# Exploring a nanobody's interface with a DUF1482 protein

The target is a DUF1482 family protein from Enterobacterales.

Target sequence: MISMFVLVGSLCLTNQEGQNVCRPEALLTFENAELCASGMNNVINGKLSRREPALSAKEIIEKYHLRCTEAPMVTEGELQHELK

Starting nanobody, numbered sequentially along the chain: QLQLVESGGGLVQAGGSMRLSCAASGSIINKPMGWHRQAPGKQRELVAAIVIDLTYLDDSVKGRFTISRDNTKNTVYLQMNSLKVEDTAVYYCARLDLRGSIVYYYWGQGTQVTVSS

The two are predicted to dock like this:
């Protein structure tokens, strides 16, 4: 099992009762924190270049709850070994 | 379980275009999907990713490649334009799942892209 830095964001959906419900999603993985920060900037800059209402980088981070966190990573083969 | 099947690879002349497809056996709605590539003798590298309305494009392909998806067909596309010989690689479709605190990677079998001069 290898530990990686994960760019995490939130998926938010409105349920049938009108409530906004959010859960975390892994977007990308990187070998270290510096590469994860650079990857976050890549995603932000891609969003800034689109035809949308003007959002600052801070607003994009807050809207999608973007953050880097360290997490273990498992491939499908490693999963089978882990479950023994 | 989840299957990812790439298609659309082949031989193309430098300066040409090609579109890769990745068909998933299940819903890709709101799931992180991406493309990686591996040239002979090199490490696998991230090329592009898409989740919700966020995208990532590696600096080496910015302006030339576009990632998109069709949720009704459970398919992710990589449109590759202005192809260069250095784009020659096996291209792999990938999906990430975050379960608890662990990231799980799922890979397709890959499709060969060869760019000739």
């Amino acid at each position: 099992m290898i530990s990686m830095f994960v760019l995490v964001g939130s998926l938010c959906l409105t349920n049938q009762e009108g409530q906004n419900v959010c859960r975390p999603e892994a977007l990308l993985t990187f070998e270290n924190a510096e590469l994860c920060a650079s990857g976050m900037n890549n995603v932000i800059n891609g969003k800034l270049s689109r035809r949308e209402p003007a959002l600052s980088a801070k607003e994009i981070i807050e809207k999608y709850h973007l953050r880097c966190t360290e997490a273990p990573m498992v491939t499908e083969g490693e999963l089978q070994h882990e479950l023994k | 379980q989840l299957q990812l099947v790439e298609s659309g690879g082949g031989l193309v002349q430098a300066g040409g275009s090609m579109r890769l497809s990745c068909a998933a056996s299940g819903s890709i709605i709101n799931k992180p999907m991406g493309w990686h590539r591996q040239a002979p003798g090199k490490q696998r590298e991230l090329v592009a990713a898409i989740v919700i309305d966020l995208t990532y494009l590696d600096d080496s392909v910015k302006g030339r490649f576009t990632i998109s998806r069709d949720n009704t067909k459970n398919t992710v596309y990589l449109q590759m334009n202005s192809l260069k010989v250095e784009d020659t690689a096996v291209y792999y479709c990938a999906r990430l799942d975050l379960r608890g605190s662990i990231v799980y990677y799922y890979w397709g079998q890959g499709t060969q892209v060869t760019v000739s001069s």

All structures and binding effects here are computed by a model, not measured.

## 1. What does P to S at position 32 do?

In the nanobody's CDR1, P32 rests against target L27.

Prediction: The modelled interaction gets stronger. Serine keeps that contact and adds a hydrogen bond to the backbone of target L27, which probably helps anchor the loop. Proline has no donor to offer. This design becomes the reference for comparison.

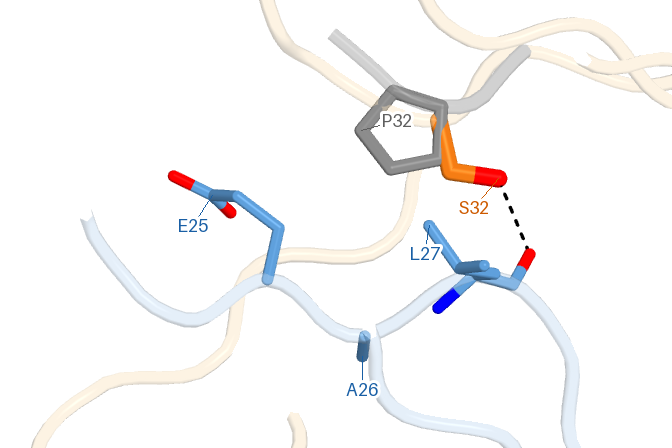
P to S at position 32 near target E25, A26 and L27, with the old side chain gray, the new orange and the target blue. Each close-up shows one of several predicted models, with close polar atoms joined by dashes; the text counts only contacts that most of the models share.

## 2. What about T to I at position 55?

Binder T55, in CDR2, hydrogen-bonds to target R50.

Prediction: Expected binding is about the same, so the reference stands. Isoleucine gives up the bond and only grazes target V43, suggesting that the bond contributes little.

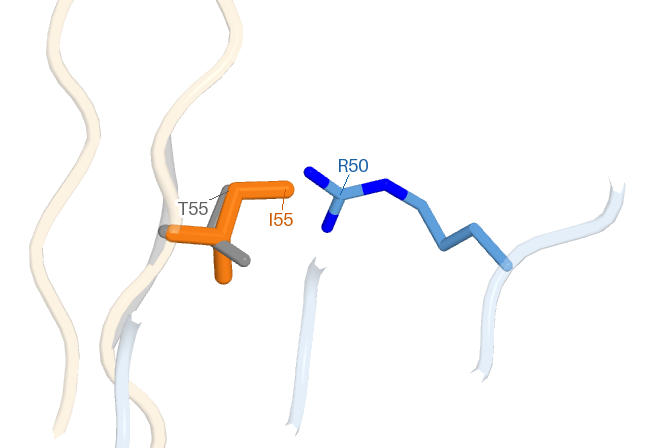
T to I at position 55, with target R50.

## 3. How does V to F at position 51 fare?

Binder V51, also in CDR2, touches target L11 and L27.

Prediction: This design is expected to be a stronger binder and becomes the reference. Phenylalanine stays against target L27 and trades L11 for E25. Its broad ring may cover this strand better than the small valine does.

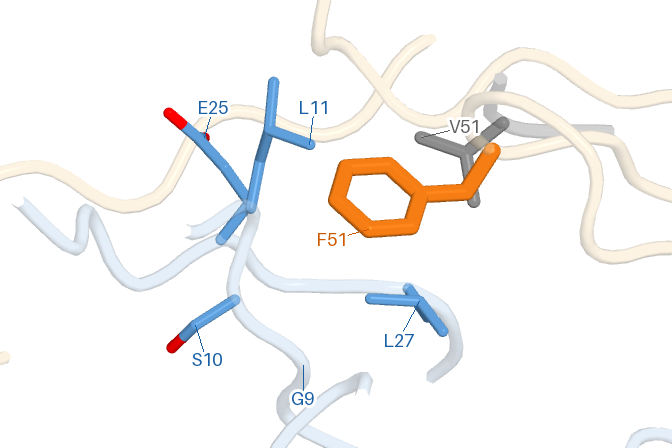
V to F at position 51, near target L11, E25 and L27.

## 4. Does L to Y at position 57 matter?

Binder L57, in CDR2, makes a backbone hydrogen bond to target N42.

Prediction: The modelled interaction hardly changes, and leucine stays. Tyrosine makes the same bond, probably because a backbone contact depends little on the side chain.

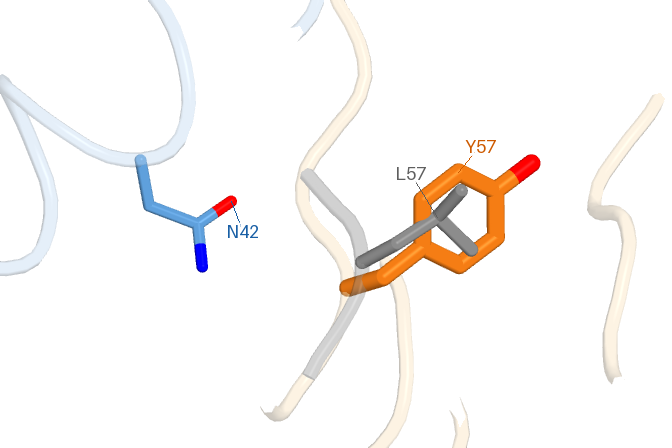
L to Y at position 57, with target N42.

## 5. What happens with V to W at position 103?

In CDR3, binder V103 sits against target V6, A26 and M73, while its backbone pairs with those of target P72 and V74.

Prediction: The modelled interaction gets weaker, so valine stays. Tryptophan touches target E25, A26 and M73 but loses V6 and the P72 bond. Binder K31 and L98 also lose contacts, suggesting that the bulky ring crowds its surroundings.

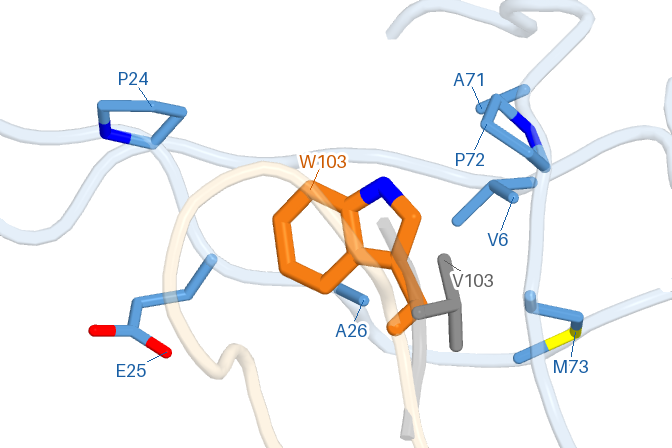
V to W at position 103, near target V6, E25, A26, P72 and M73.

## 6. What does I to V at position 52 do?

Binder I52, in CDR2, leans on target L11.

Prediction: Expected binding holds steady, and the reference is unchanged. The shorter valine scarcely reaches target L11, so close packing here seems dispensable.

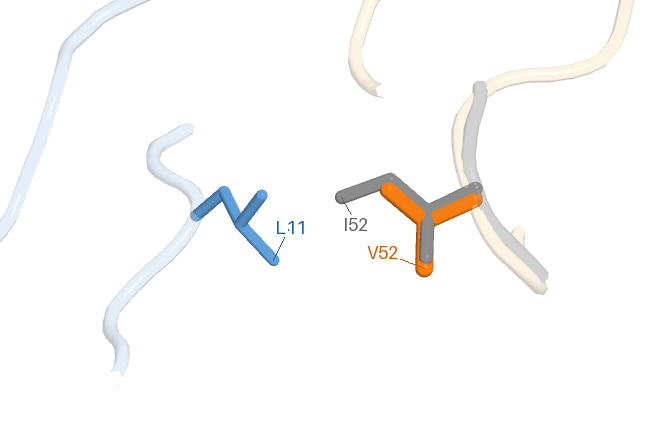
I to V at position 52, with target L11.

## 7. What about I to M at position 52?

This mutation replaces the same isoleucine beside target L11.

Prediction: The design is expected to bind about equally well and is not kept. Methionine preserves the contact, although binder K31 loses its salt bridge to target E25. Position 52 appears to accept several hydrophobic shapes.

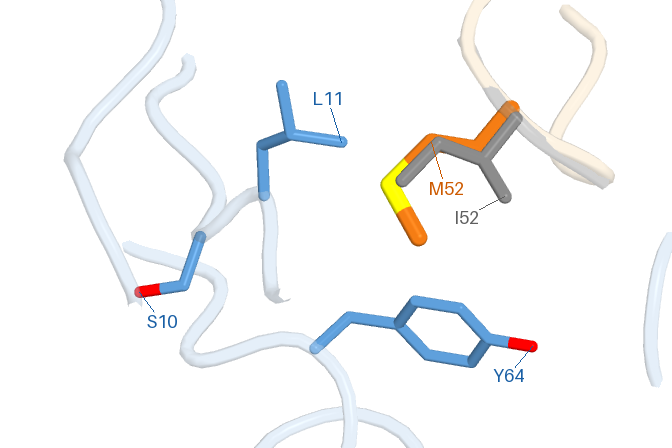
I to M at position 52, near target S10, L11 and Y64.

## 8. How does L to N at position 57 fare?

Binder L57 meets target N42 through a backbone hydrogen bond.

Prediction: Modelled binding stays level, and leucine remains. Polar asparagine keeps the bond just as aromatic tyrosine does, again pointing to the backbone as the working part.

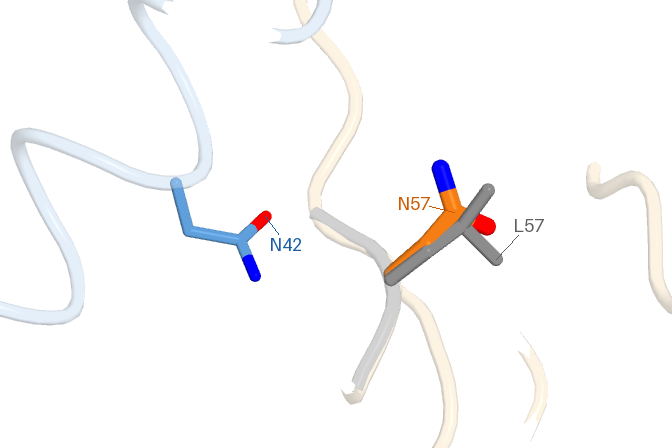
L to N at position 57, with target N42.

## 9. Does Y to M at position 104 matter?

Binder Y104, in CDR3, lies against target V74 and L79.

Prediction: There is little change in expected binding, so tyrosine stays. Methionine touches target V74 and E76, suggesting that this surface does not require an aromatic ring.

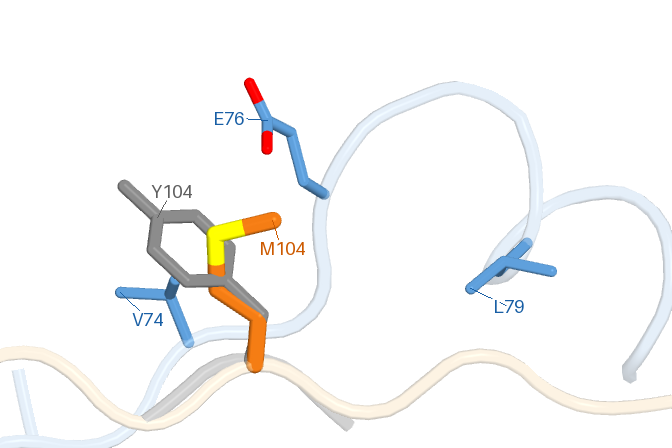
Y to M at position 104, near target V74, E76 and L79.

## 10. What happens with Y to R at position 105?

Binder Y105, in CDR3, contacts target T29, M73 and T75, and shares backbone hydrogen bonds with target V74 and E76.

Prediction: A stronger binder is expected, and it becomes the reference. Arginine retains the backbone bonds and the contact with target M73, replacing the other packing with a hydrogen bond to T75. Its long stem and polar tip may suit this mix of hydrophobic and polar groups.

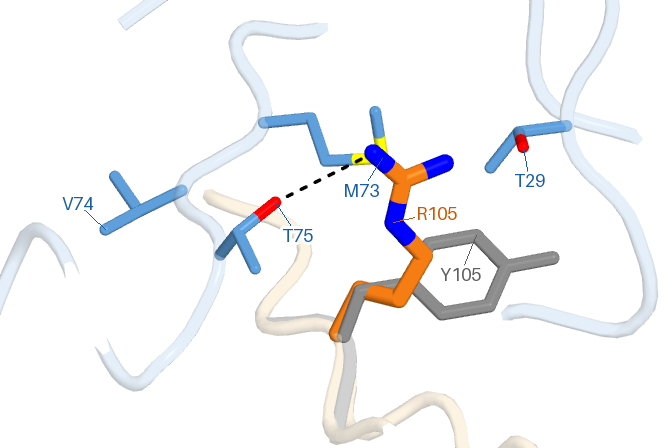
Y to R at position 105, near target T29, M73, V74 and T75.

## 11. What does S to T at position 101 do?

Binder S101, in CDR3, only brushes target A71 and P72.

Prediction: The modelled interaction is much the same, and the reference stands. Threonine makes equally faint contact, its extra methyl group apparently too small to close the gap.

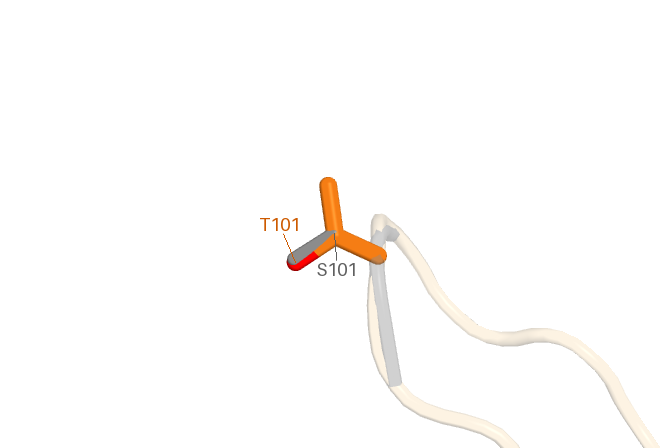
S to T at position 101, with no target residue near enough to draw.

## 12. What about mutating positions 53, 101 and 104 together?

The mutations are D to V at position 53, S to M at position 101 and Y to L at position 104. Binder D53, in CDR2, forms a salt bridge with target K47 and a hydrogen bond with target Y64. Binder S101 skims target A71 and P72, and binder Y104 touches target V74.

Prediction: This design is expected to be a weaker binder and is set aside. Valine loses both polar interactions, methionine adds no firm contact, and leucine shifts to target L79. Removing the aspartate is a plausible cause, though it is not tested alone.

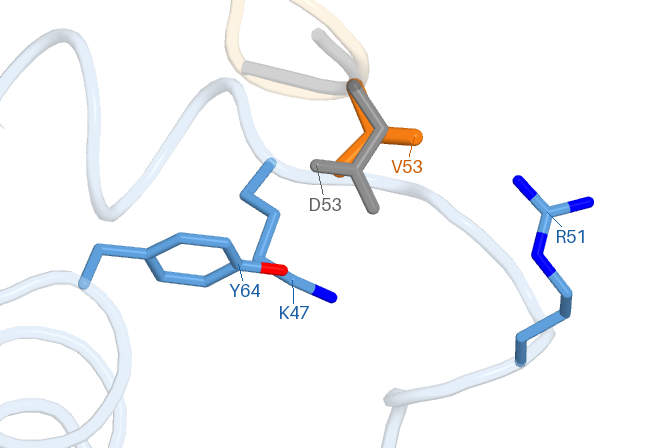
D to V at position 53, near target K47, R51 and Y64.

## 13. How does S to W at position 101 fare?

Binder S101 has only glancing contact with target A71 and P72.

Prediction: Expected binding hardly moves, so the reference stands. Tryptophan reaches target V8 and P24, but binder N30 loses target L11 and binder R105 loses its bond to target T75. The gains and losses may cancel.

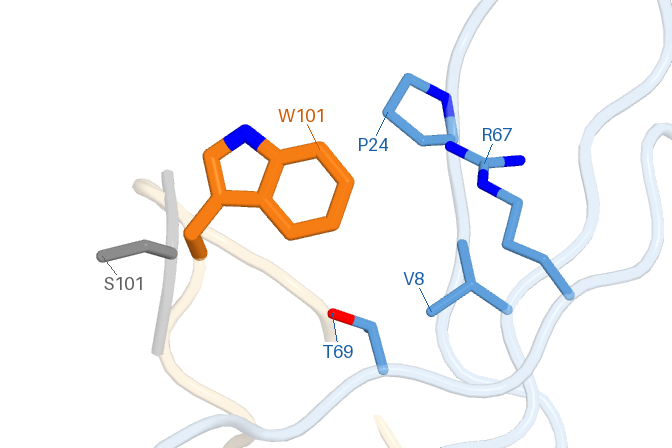
S to W at position 101, near target V8, P24, R67 and T69.

## 14. Does L to S at position 96 matter?

Binder L96, in CDR3, nestles against target A26, L28 and T29.

Prediction: The modelled interaction gets weaker, and leucine stays. Serine only skims target E25, A26 and T29. Being small and polar, it probably leaves the hydrophobic surface around target L28 poorly covered.

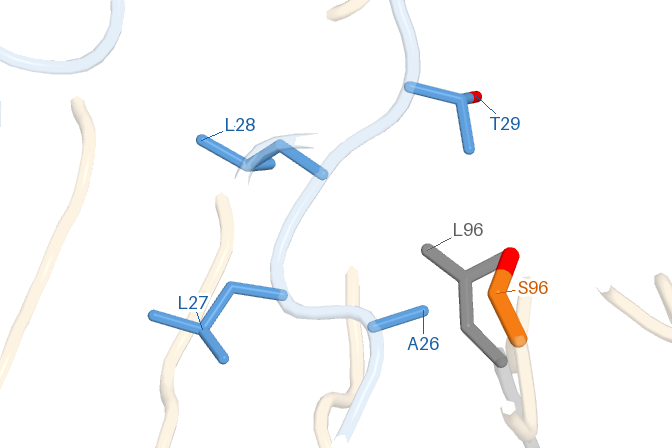
L to S at position 96, beside target A26 through T29.

## 15. What happens when positions 49, 53 and 56 change?

This CDR2 design combines A to M at position 49, D to N at position 53 and Y to W at position 56. Binder A49 grazes target L28, binder D53 bonds with target K47 and Y64, and binder Y56 spans target L28, N42 and V43.

Prediction: A far weaker binder is expected, so none of these is kept. Methionine meets target L28, while neutral asparagine loses the salt bridge and hydrogen bond. Tryptophan gains target F30 and G39 but leaves V43, and binder L57 loses its bond to target N42. Lost charge and added bulk could both contribute.

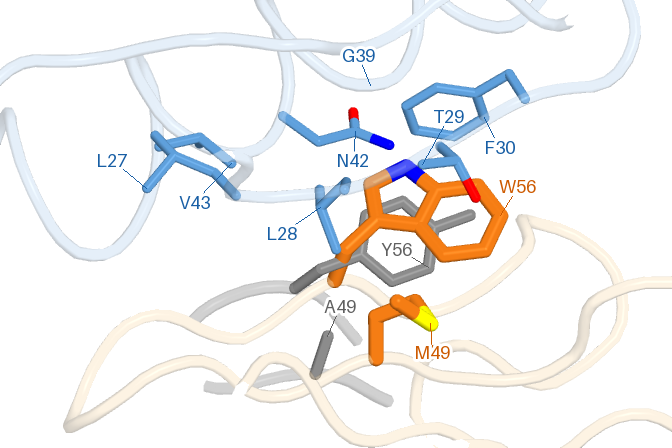
Y to W at position 56 and A to M at position 49, near target L28, F30, G39, N42 and V43.

## 16. What about mutating positions 32, 56 and 104 together?

The mutations are S to N at position 32, Y to N at position 56 and Y to T at position 104. Binder S32 bonds to target L27, binder Y56 covers target L28, N42 and V43, and binder Y104 touches target V74.

Prediction: The modelled interaction gets far weaker, and the reference stands. Binder N32 bonds to the backbone of target A26 and L27, but binder N56 keeps only target L28, and binder T104 makes little contact. Losing the packing of both rings may explain the drop, though the effects cannot be separated.

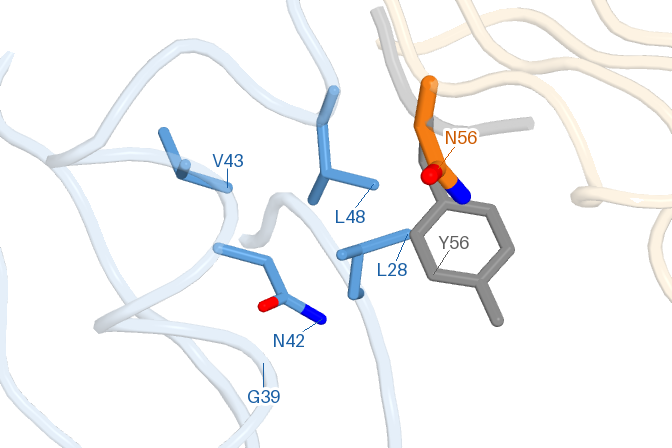
Y to N at position 56, near target L28, G39, N42 and V43.

## 17. What does N to M at position 30 do?

Binder N30, in CDR1, rests on target L11.

Prediction: Modelled binding is about level, so asparagine stays. Methionine touches both target L11 and L13, and the contacts do not explain why that brings no benefit.

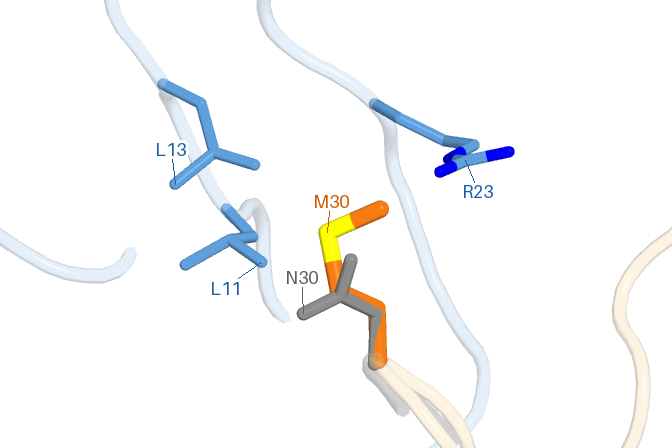
N to M at position 30, near target L11, L13 and R23.

## 18. What happens when positions 31, 55 and 101 change?

This design combines K to H at position 31, T to I at position 55 and S to W at position 101. Binder K31, in CDR1, forms a salt bridge with target E25. Binder T55 now only grazes target N42, V43 and R50, while binder S101 brushes target A71 and P72.

Prediction: The modelled interaction gets stronger, and all three mutations are kept. Histidine has no stable target contact, isoleucine remains loosely engaged, and tryptophan lies against target V8 and P24. Nearby, binder L96 gains target L27, binder I102 moves from target P72 to M1, and binder R105 trades bonds with target V74 and T75 for one with T29.

The mutations at 55 and 101 each change little alone, and the one at 31 is never isolated. A resettled CDR3 may help, but no single mutation can take the credit.

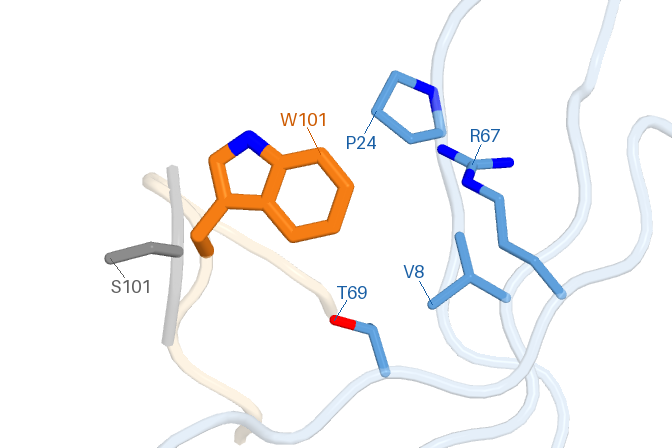
S to W at position 101, with target V8, P24, R67 and T69.

## What does this target want from a binder?

Design 18 is the best overall and is expected to be a far stronger binder than the start. It carries H31, S32, F51, I55, W101 and R105.

Final sequence: QLQLVESGGGLVQAGGSMRLSCAASGSIINHSMGWHRQAPGKQRELVAAIFIDLIYLDDSVKGRFTISRDNTKNTVYLQMNSLKVEDTAVYYCARLDLRGWIVYRYWGQGTQVTVSS

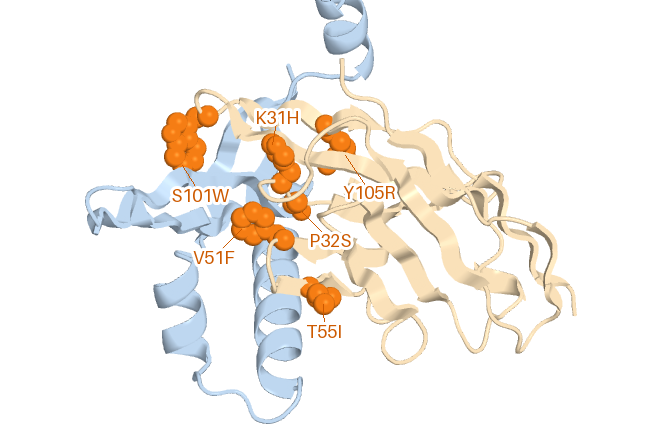
The final complex, with the target pale blue, the binder pale orange and side chains that differ from the start as orange spheres.

The predictions favor covering the target strand from P24 to T29, using a hydrogen-bonding serine at binder position 32, an aromatic ring at 51 and a hydrophobic leucine at 96. Along target P72 to V74, they favor compact valine at binder position 103, with its backbone paired, and arginine over tyrosine at 105. Facing the target's helices, acidic D53 and aromatic Y56 on the binder look worth keeping, although that evidence comes from combined mutations.

Binder positions 30, 52, 55, 57, 101 and 104 tolerate the single mutations tried, while H31, I55 and W101 are favored as a set. The predictions argue against bulky tryptophan at 103, small polar serine at 96, and the tested combinations that replace binder D53 or Y56.